# Exploring a minibinder against PrtN, one substitution at a time

The target is the pyocin activator protein PrtN from Acinetobacter.

Target sequence: MLNNQLQLSSYHILMLRYGSPVVLLETVVNDYFPHMDIKHANRRANSQDLPFPVFKSEPDNKQAKWFVNIADLAVYLDKQCSIAKQDFVAMNG

Starting minibinder: SISEKFVGDIVDILEELKNKKKIFKKLDRLEKEQKKALKRLKRRYEKMKKSGKADSFEILGLKNYIEMVEEYIEFVKDLKEELKKR

All structures and outcomes here are computed rather than measured, with each effect drawn from comparing predicted interfaces.

## 1. What does L to Y at binder position 17 do?

Prediction: The mutant underperforms the starting design by a wide margin in silico. The binder's L17, in helix 1, only grazes target L8 and L16, whereas the tyrosine rests against target L16. That contact does not explain the drop, though a bulky ring with a polar tip may fit poorly where leucine sat.

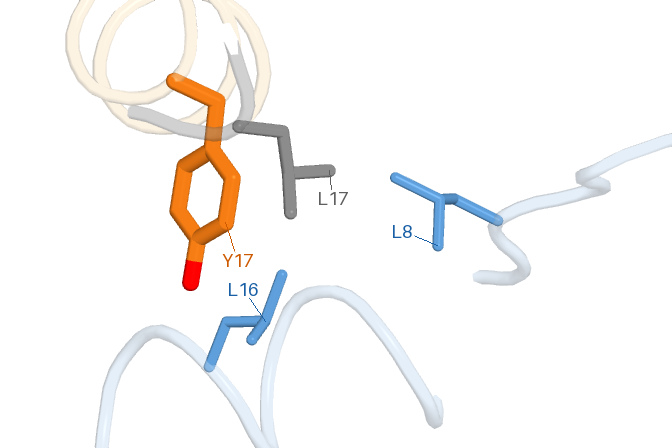
L to Y at binder position 17 near target L8 and L16, with the old side chain gray, the new one orange and target residues blue. Only one of the repeated predictions is pictured each time, with dashes for its possible hydrogen bonds; the description keeps to bonds found in a majority of the models.

## 2. How does Y to T at position 72 fare?

Prediction: Predicted affinity falls sharply. In helix 3, the binder's Y72 lies against target M15, G19, S20 and P21 and hydrogen bonds to the M15 backbone. With threonine, the binder can no longer be placed reliably on the target. Such a short side chain probably cannot cover the surface that the ring spans.

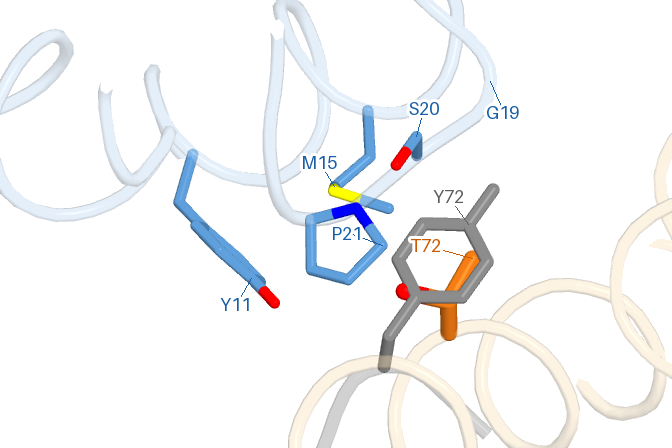
Y to T at binder position 72, with target Y11, M15, G19, S20 and P21.

## 3. What follows from E to S at position 58?

Prediction: Predicted affinity is essentially unchanged. The binder's E58, in helix 3, touches target P59 but sits near the like-charged target D60. Serine removes that charge and most of the P59 contact. The effects may cancel, or neither may matter much. The starting design remains the incumbent.

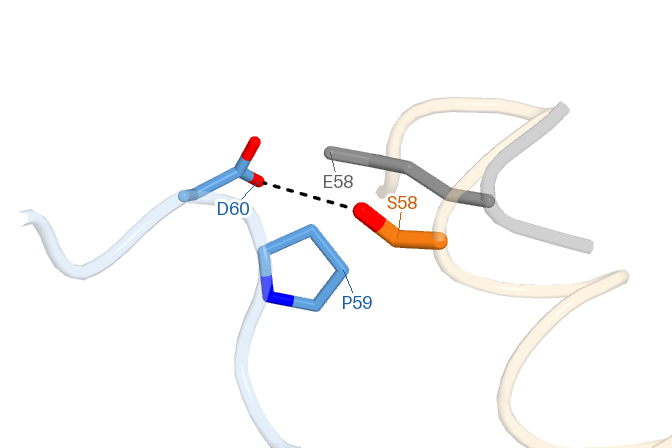
E to S at binder position 58, with target P59 and D60.

## 4. What about F to E at position 57?

Prediction: The mutant outperforms the incumbent in silico and takes its place, so E57 carries forward. Neither side chain at this helix 3 position holds a steady contact with the target. Elsewhere, binder L14 gains a contact with target A90. The benefit appears indirect, and the contacts offer no clear cause.

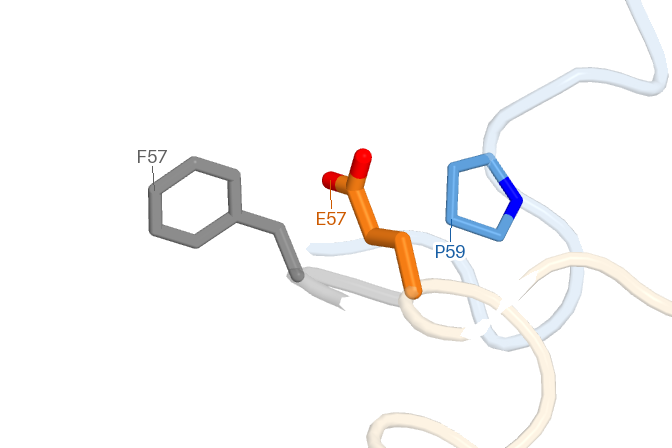
F to E at binder position 57, with target P59.

## 5. Does I to L at position 2 matter?

Prediction: The mutant draws level with the incumbent in silico, and I2 stays. At the start of helix 1, the binder's isoleucine nestles against target Y32, L77 and Q80. Leucine keeps those partners and adds target C81. The two side chains are equal in size and similarly hydrophobic, which seems to be enough here.

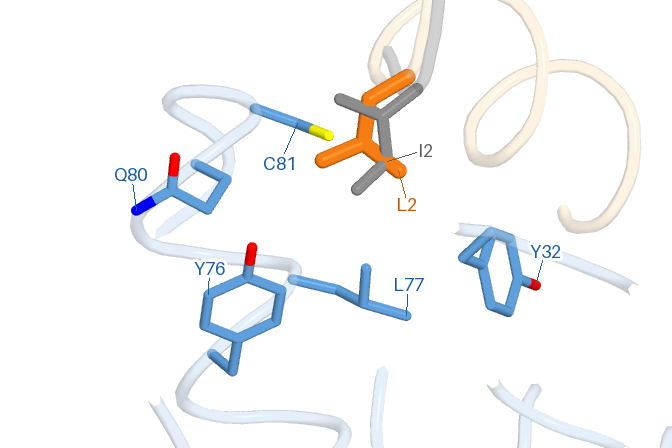
I to L at binder position 2, with target Y32, Y76, L77, Q80 and C81.

## 6. How does F to L at position 6 compare?

Prediction: This substitution is expected to reduce affinity. From helix 1, the binder's F6 reaches target S10, L14, Y32, L77, C81 and I83, while leucine retains only L77 and C81. Binder I2 and K5 pick up contacts, but binder L14 and L17 lose their hold on target A90. The smaller side chain likely underfills this largely hydrophobic site.

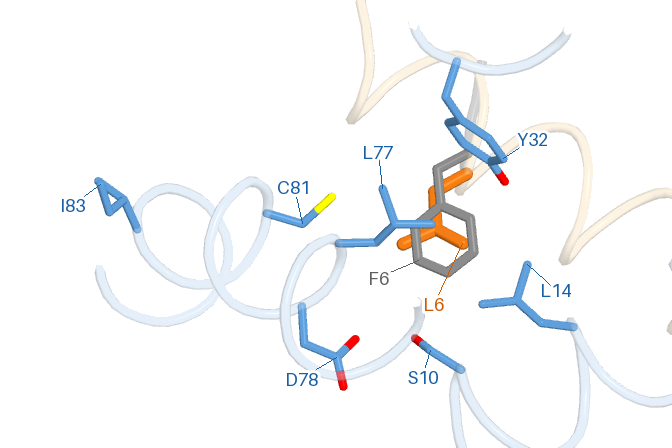
F to L at binder position 6, with target S10, L14, Y32, L77, C81 and I83.

## 7. And F to I at position 6?

Prediction: The mutant comes out far behind in the prediction. Of the phenylalanine's partners, isoleucine keeps only target L77, and binder helix 1 also loses contacts with target F88 and A90. Isoleucine branches close to the backbone and may reach into the site even less well than leucine. Hydrophobicity alone does not seem to replace the ring, so F6 stays.

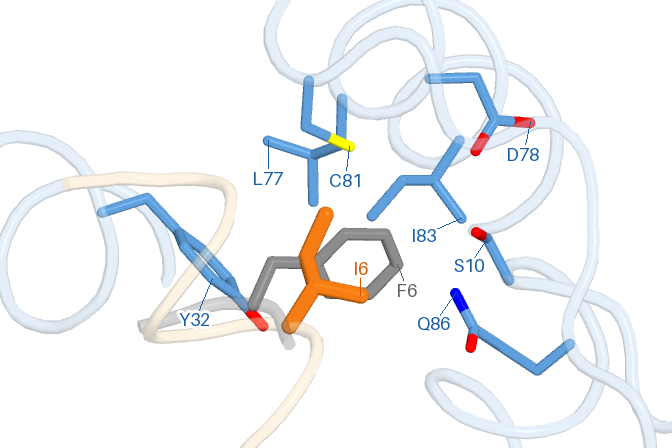
F to I at binder position 6, with target S10, Y32, L77, C81 and I83.

## 8. What is the effect of K to Q at position 20?

Prediction: Predicted affinity holds steady. The binder's K20, in helix 2, merely brushes N92 and G93 at the target's C-terminus, and glutamine finds no lasting partner. The positive charge appears to contribute little. The incumbent is retained.

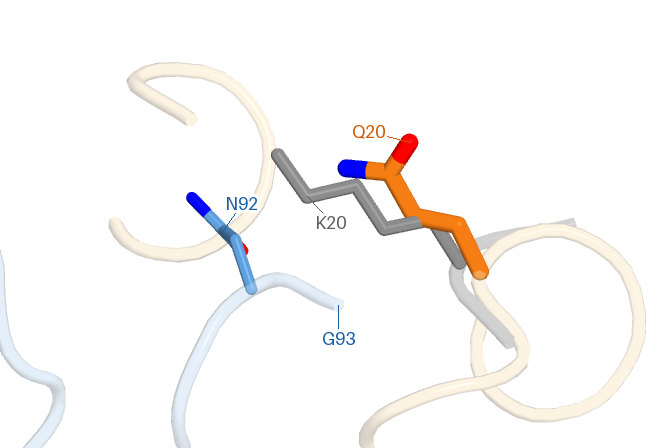
K to Q at binder position 20, with target N92 and G93.

## 9. What happens with E to A at position 57?

Prediction: The mutant ties with the incumbent in silico. Like glutamate, alanine makes no persistent target contact, and a hydrogen bond from binder R44 to the target S57 backbone brings no evident benefit. This suggests that the earlier gain came from removing phenylalanine rather than adding a negative charge. E57 remains.

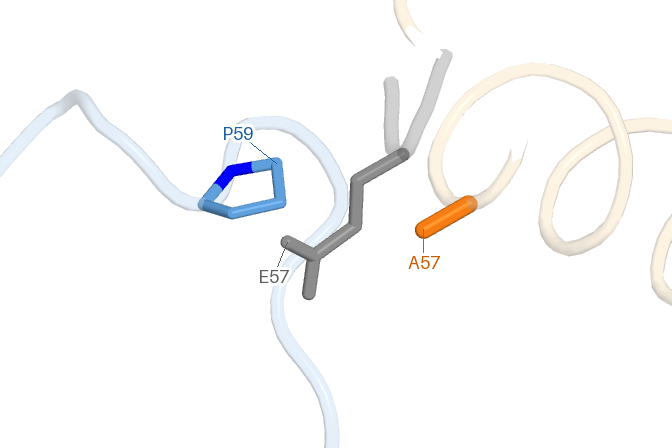
E to A at binder position 57, with target P59.

## 10. Where does I to V at position 2 land?

Prediction: Predicted affinity is lower. Valine still meets target Y32 and Q80 but no longer reaches target L77, which both isoleucine and leucine touch. Nearby, binder F6 loses target I83, and binder L14 loses target I13 and A90. Being a carbon shorter plausibly leaves this end of helix 1 less snugly seated.

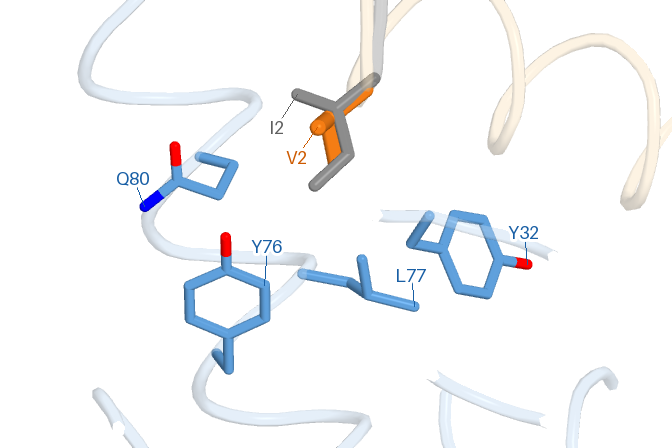
I to V at binder position 2, with target Y32, Y76, L77 and Q80.

## 11. What does L to F at position 30 bring?

Prediction: No real change in affinity is expected. The binder's L30, in helix 2, lies over target G19, and phenylalanine extends the contact to target L16. Binder Q34 also meets target S20, but binder K26 loses its hydrogen bond to the target L16 backbone. The gains and the loss may offset each other, and L30 stays.

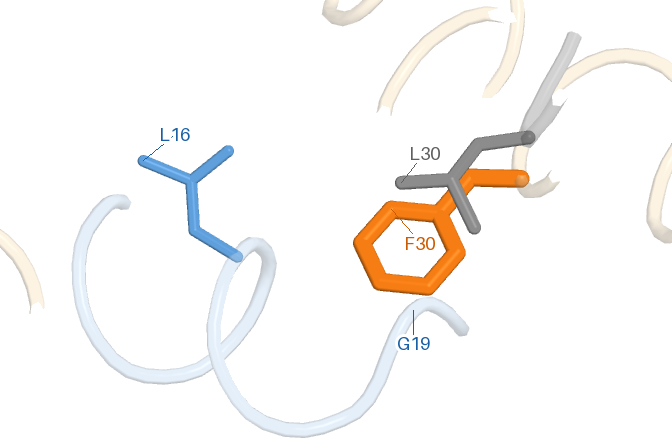
L to F at binder position 30, with target L16 and G19.

## 12. How does M to N at position 68 perform?

Prediction: The two designs come out even in the prediction. The binder's M68, in helix 3, spreads across target P21, V22, F55 and N69. Asparagine keeps P21 and hydrogen bonds to N69, apparently making up for the lost hydrophobic contact. M68 is kept.

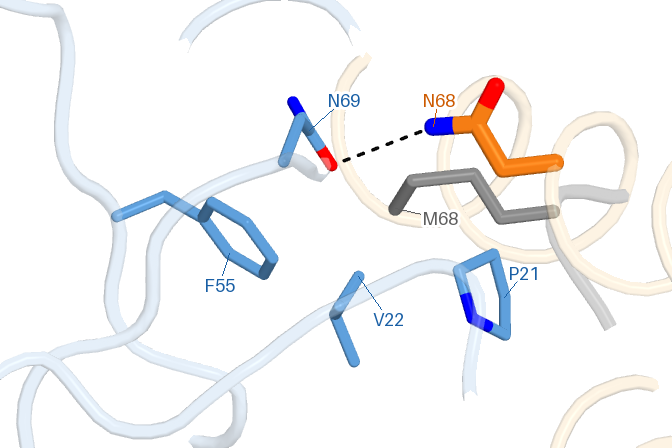
M to N at binder position 68, with target P21, V22, F55 and N69.

## 13. What about Y to F at position 72?

Prediction: Predicted affinity rises, and this mutant, carrying E57 and F72, becomes the incumbent. Removing the hydroxyl costs the hydrogen bond to the target M15 backbone, but the ring still covers target M15, G19, S20 and P21. It now also touches target Y11 and I70, and the residue's own backbone hydrogen bonds to Y11. Helix 1 contacts shift too, with binder I2 gaining target F33 and Y76 and binder F6 losing target I83.

Together with the threonine mutant, this suggests that the ring is what counts. Burying a hydroxyl means stripping away its water, a cost that the original hydrogen bond may not have repaid.

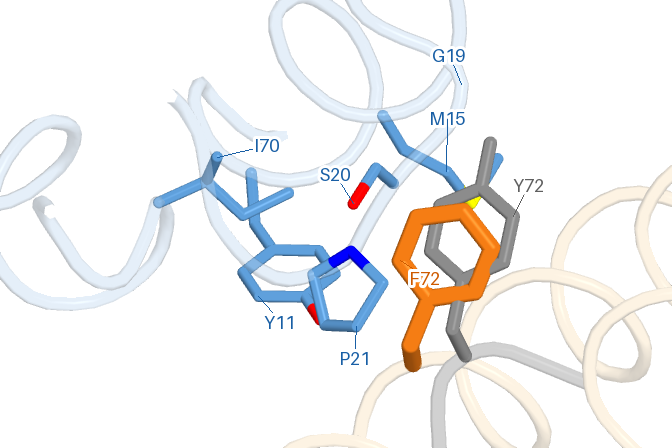
Y to F at binder position 72, with target Y11, M15, G19, S20, P21 and I70.

## 14. Does F to H at position 75 make a difference?

Prediction: The mutant performs much like the incumbent in silico. Both rings sit against target Y11 and H12 from helix 3, although binder E71 loses its contact with Y11 in the mutant. This fairly polar patch seems to accept either flat side chain. F75 stays.

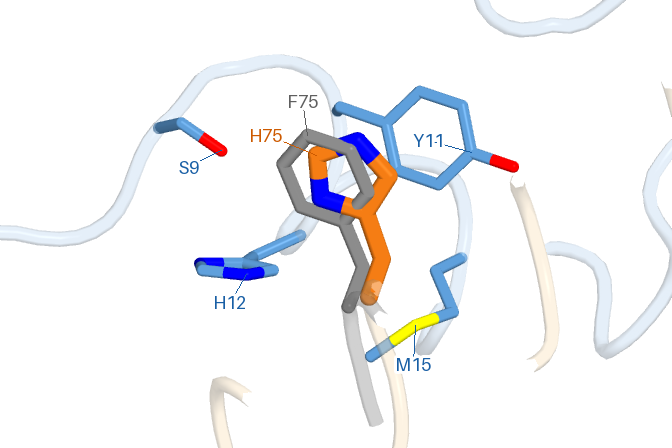
F to H at binder position 75, with target S9, Y11, H12 and M15.

## 15. What comes of L to V at position 14?

Prediction: Predicted affinity hardly moves. In the incumbent, binder L14 in helix 1 makes only glancing contact with target L8, and the shorter valine has no consistent partner. There was probably little to lose, and the leucine is retained.

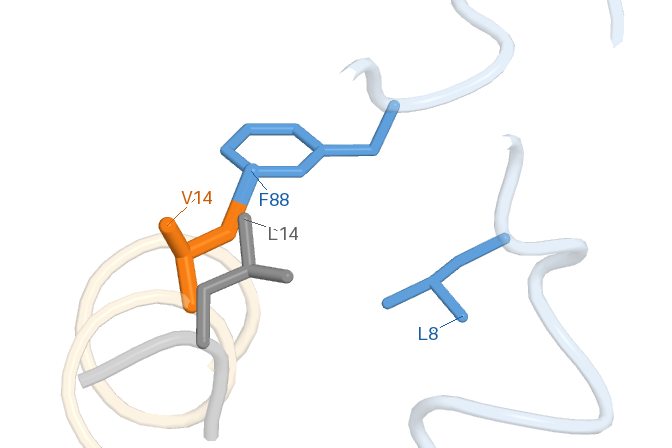
L to V at binder position 14, with target L8 and F88.

## 16. How does K to F at position 26 turn out?

Prediction: A large drop in affinity is expected. From helix 2, the binder's K26 leans on target L16 and hydrogen bonds to its backbone. The mutant has no dependable modelled position on the target. Losing the hydrogen bond may not be the whole story, since it also vanished without penalty in the mutant at position 30. A rigid ring may fit badly where the slender, flexible lysine lay.

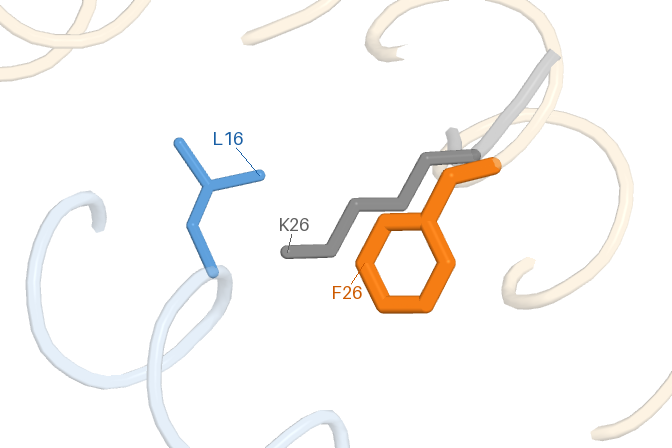
K to F at binder position 26, with the mutant overlaid on the incumbent's pose beside target L16.

## 17. What does R to P at position 86 change?

Prediction: The mutant is on a par with the incumbent in silico. The binder's C-terminal R86 hydrogen bonds to the target Q5 backbone and touches target L6, while proline sustains neither contact. Chain ends are often mobile, which may be why these interactions count for little. R86 stays.

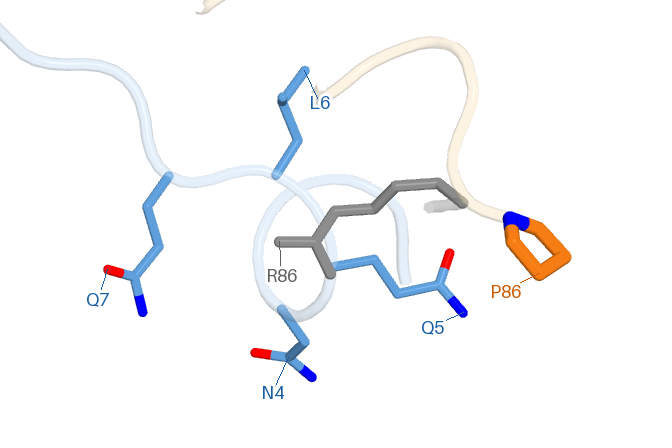
R to P at binder position 86, with target N4, Q5, L6 and Q7.

## 18. How does Y to I at position 65 compare?

Prediction: Predicted affinity is about the same. The binder's Y65, in helix 3, contacts target V22, whereas isoleucine contacts target F55, and binder D55 ends up near the like-charged target D60. One hydrophobic contact seems to stand in for another, and the incumbent is unchanged.

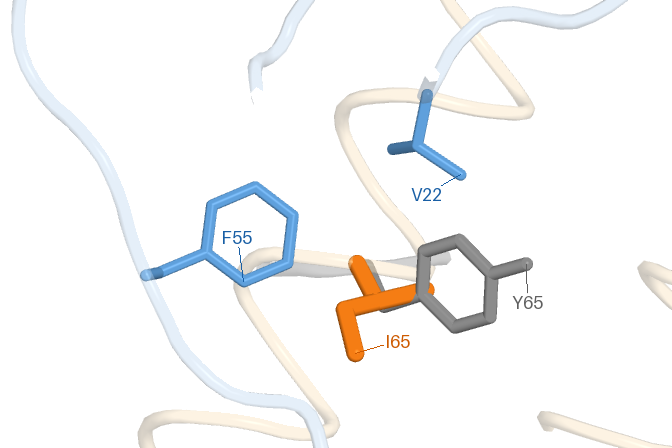
Y to I at binder position 65, with target V22 and F55.

## The resulting design

The best design overall is the mutant from trial 13, combining F to E at position 57 with Y to F at position 72. It comes out far ahead of the starting design in the prediction, and its interface is modelled with confidence.

Final sequence: SISEKFVGDIVDILEELKNKKKIFKKLDRLEKEQKKALKRLKRRYEKMKKSGKADSEEILGLKNYIEMVEEFIEFVKDLKEELKKR

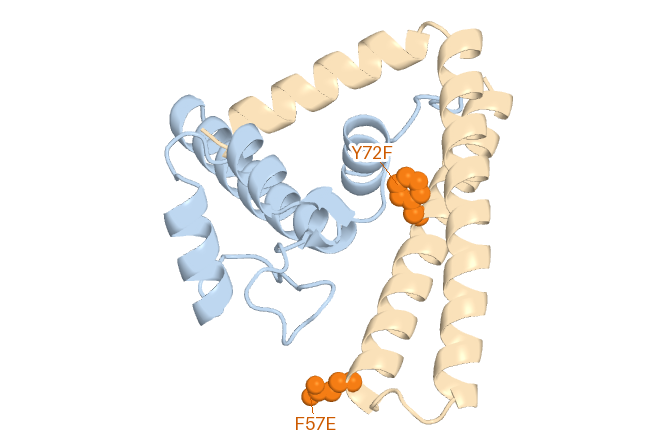
The whole final complex, with the target pale blue, the binder pale orange and the side chains that differ from the start as orange spheres.

## What PrtN wants from a binder

The predictions favor an aromatic anchor on each of helices 1 and 3. Binder F6 sits among target S10, I13, L14, Y32 and L77, while binder F72 covers target Y11, M15, the G19 to P21 loop and I70. At position 72, phenylalanine is preferred to tyrosine. Beside the first anchor, position 2 does best with a hydrophobic side chain the size of isoleucine or leucine.

Binder L17 and K26 are worth keeping, near target L8 and L16 respectively. Binder D9 forms a salt bridge with target R17 and a hydrogen bond to target Y32, though its contribution is untested. Positions 14, 20, 30, 58, 65, 68, 75 and 86 each tolerate the alternative tried, so an extra contact there does not necessarily raise predicted affinity.

The predictions argue against trading either anchor for a smaller, non-aromatic residue, shortening position 2 to valine, or introducing tyrosine at 17 or phenylalanine at 26. They also disfavor phenylalanine at 57, where glutamate and alanine serve about equally well without steadily touching the target.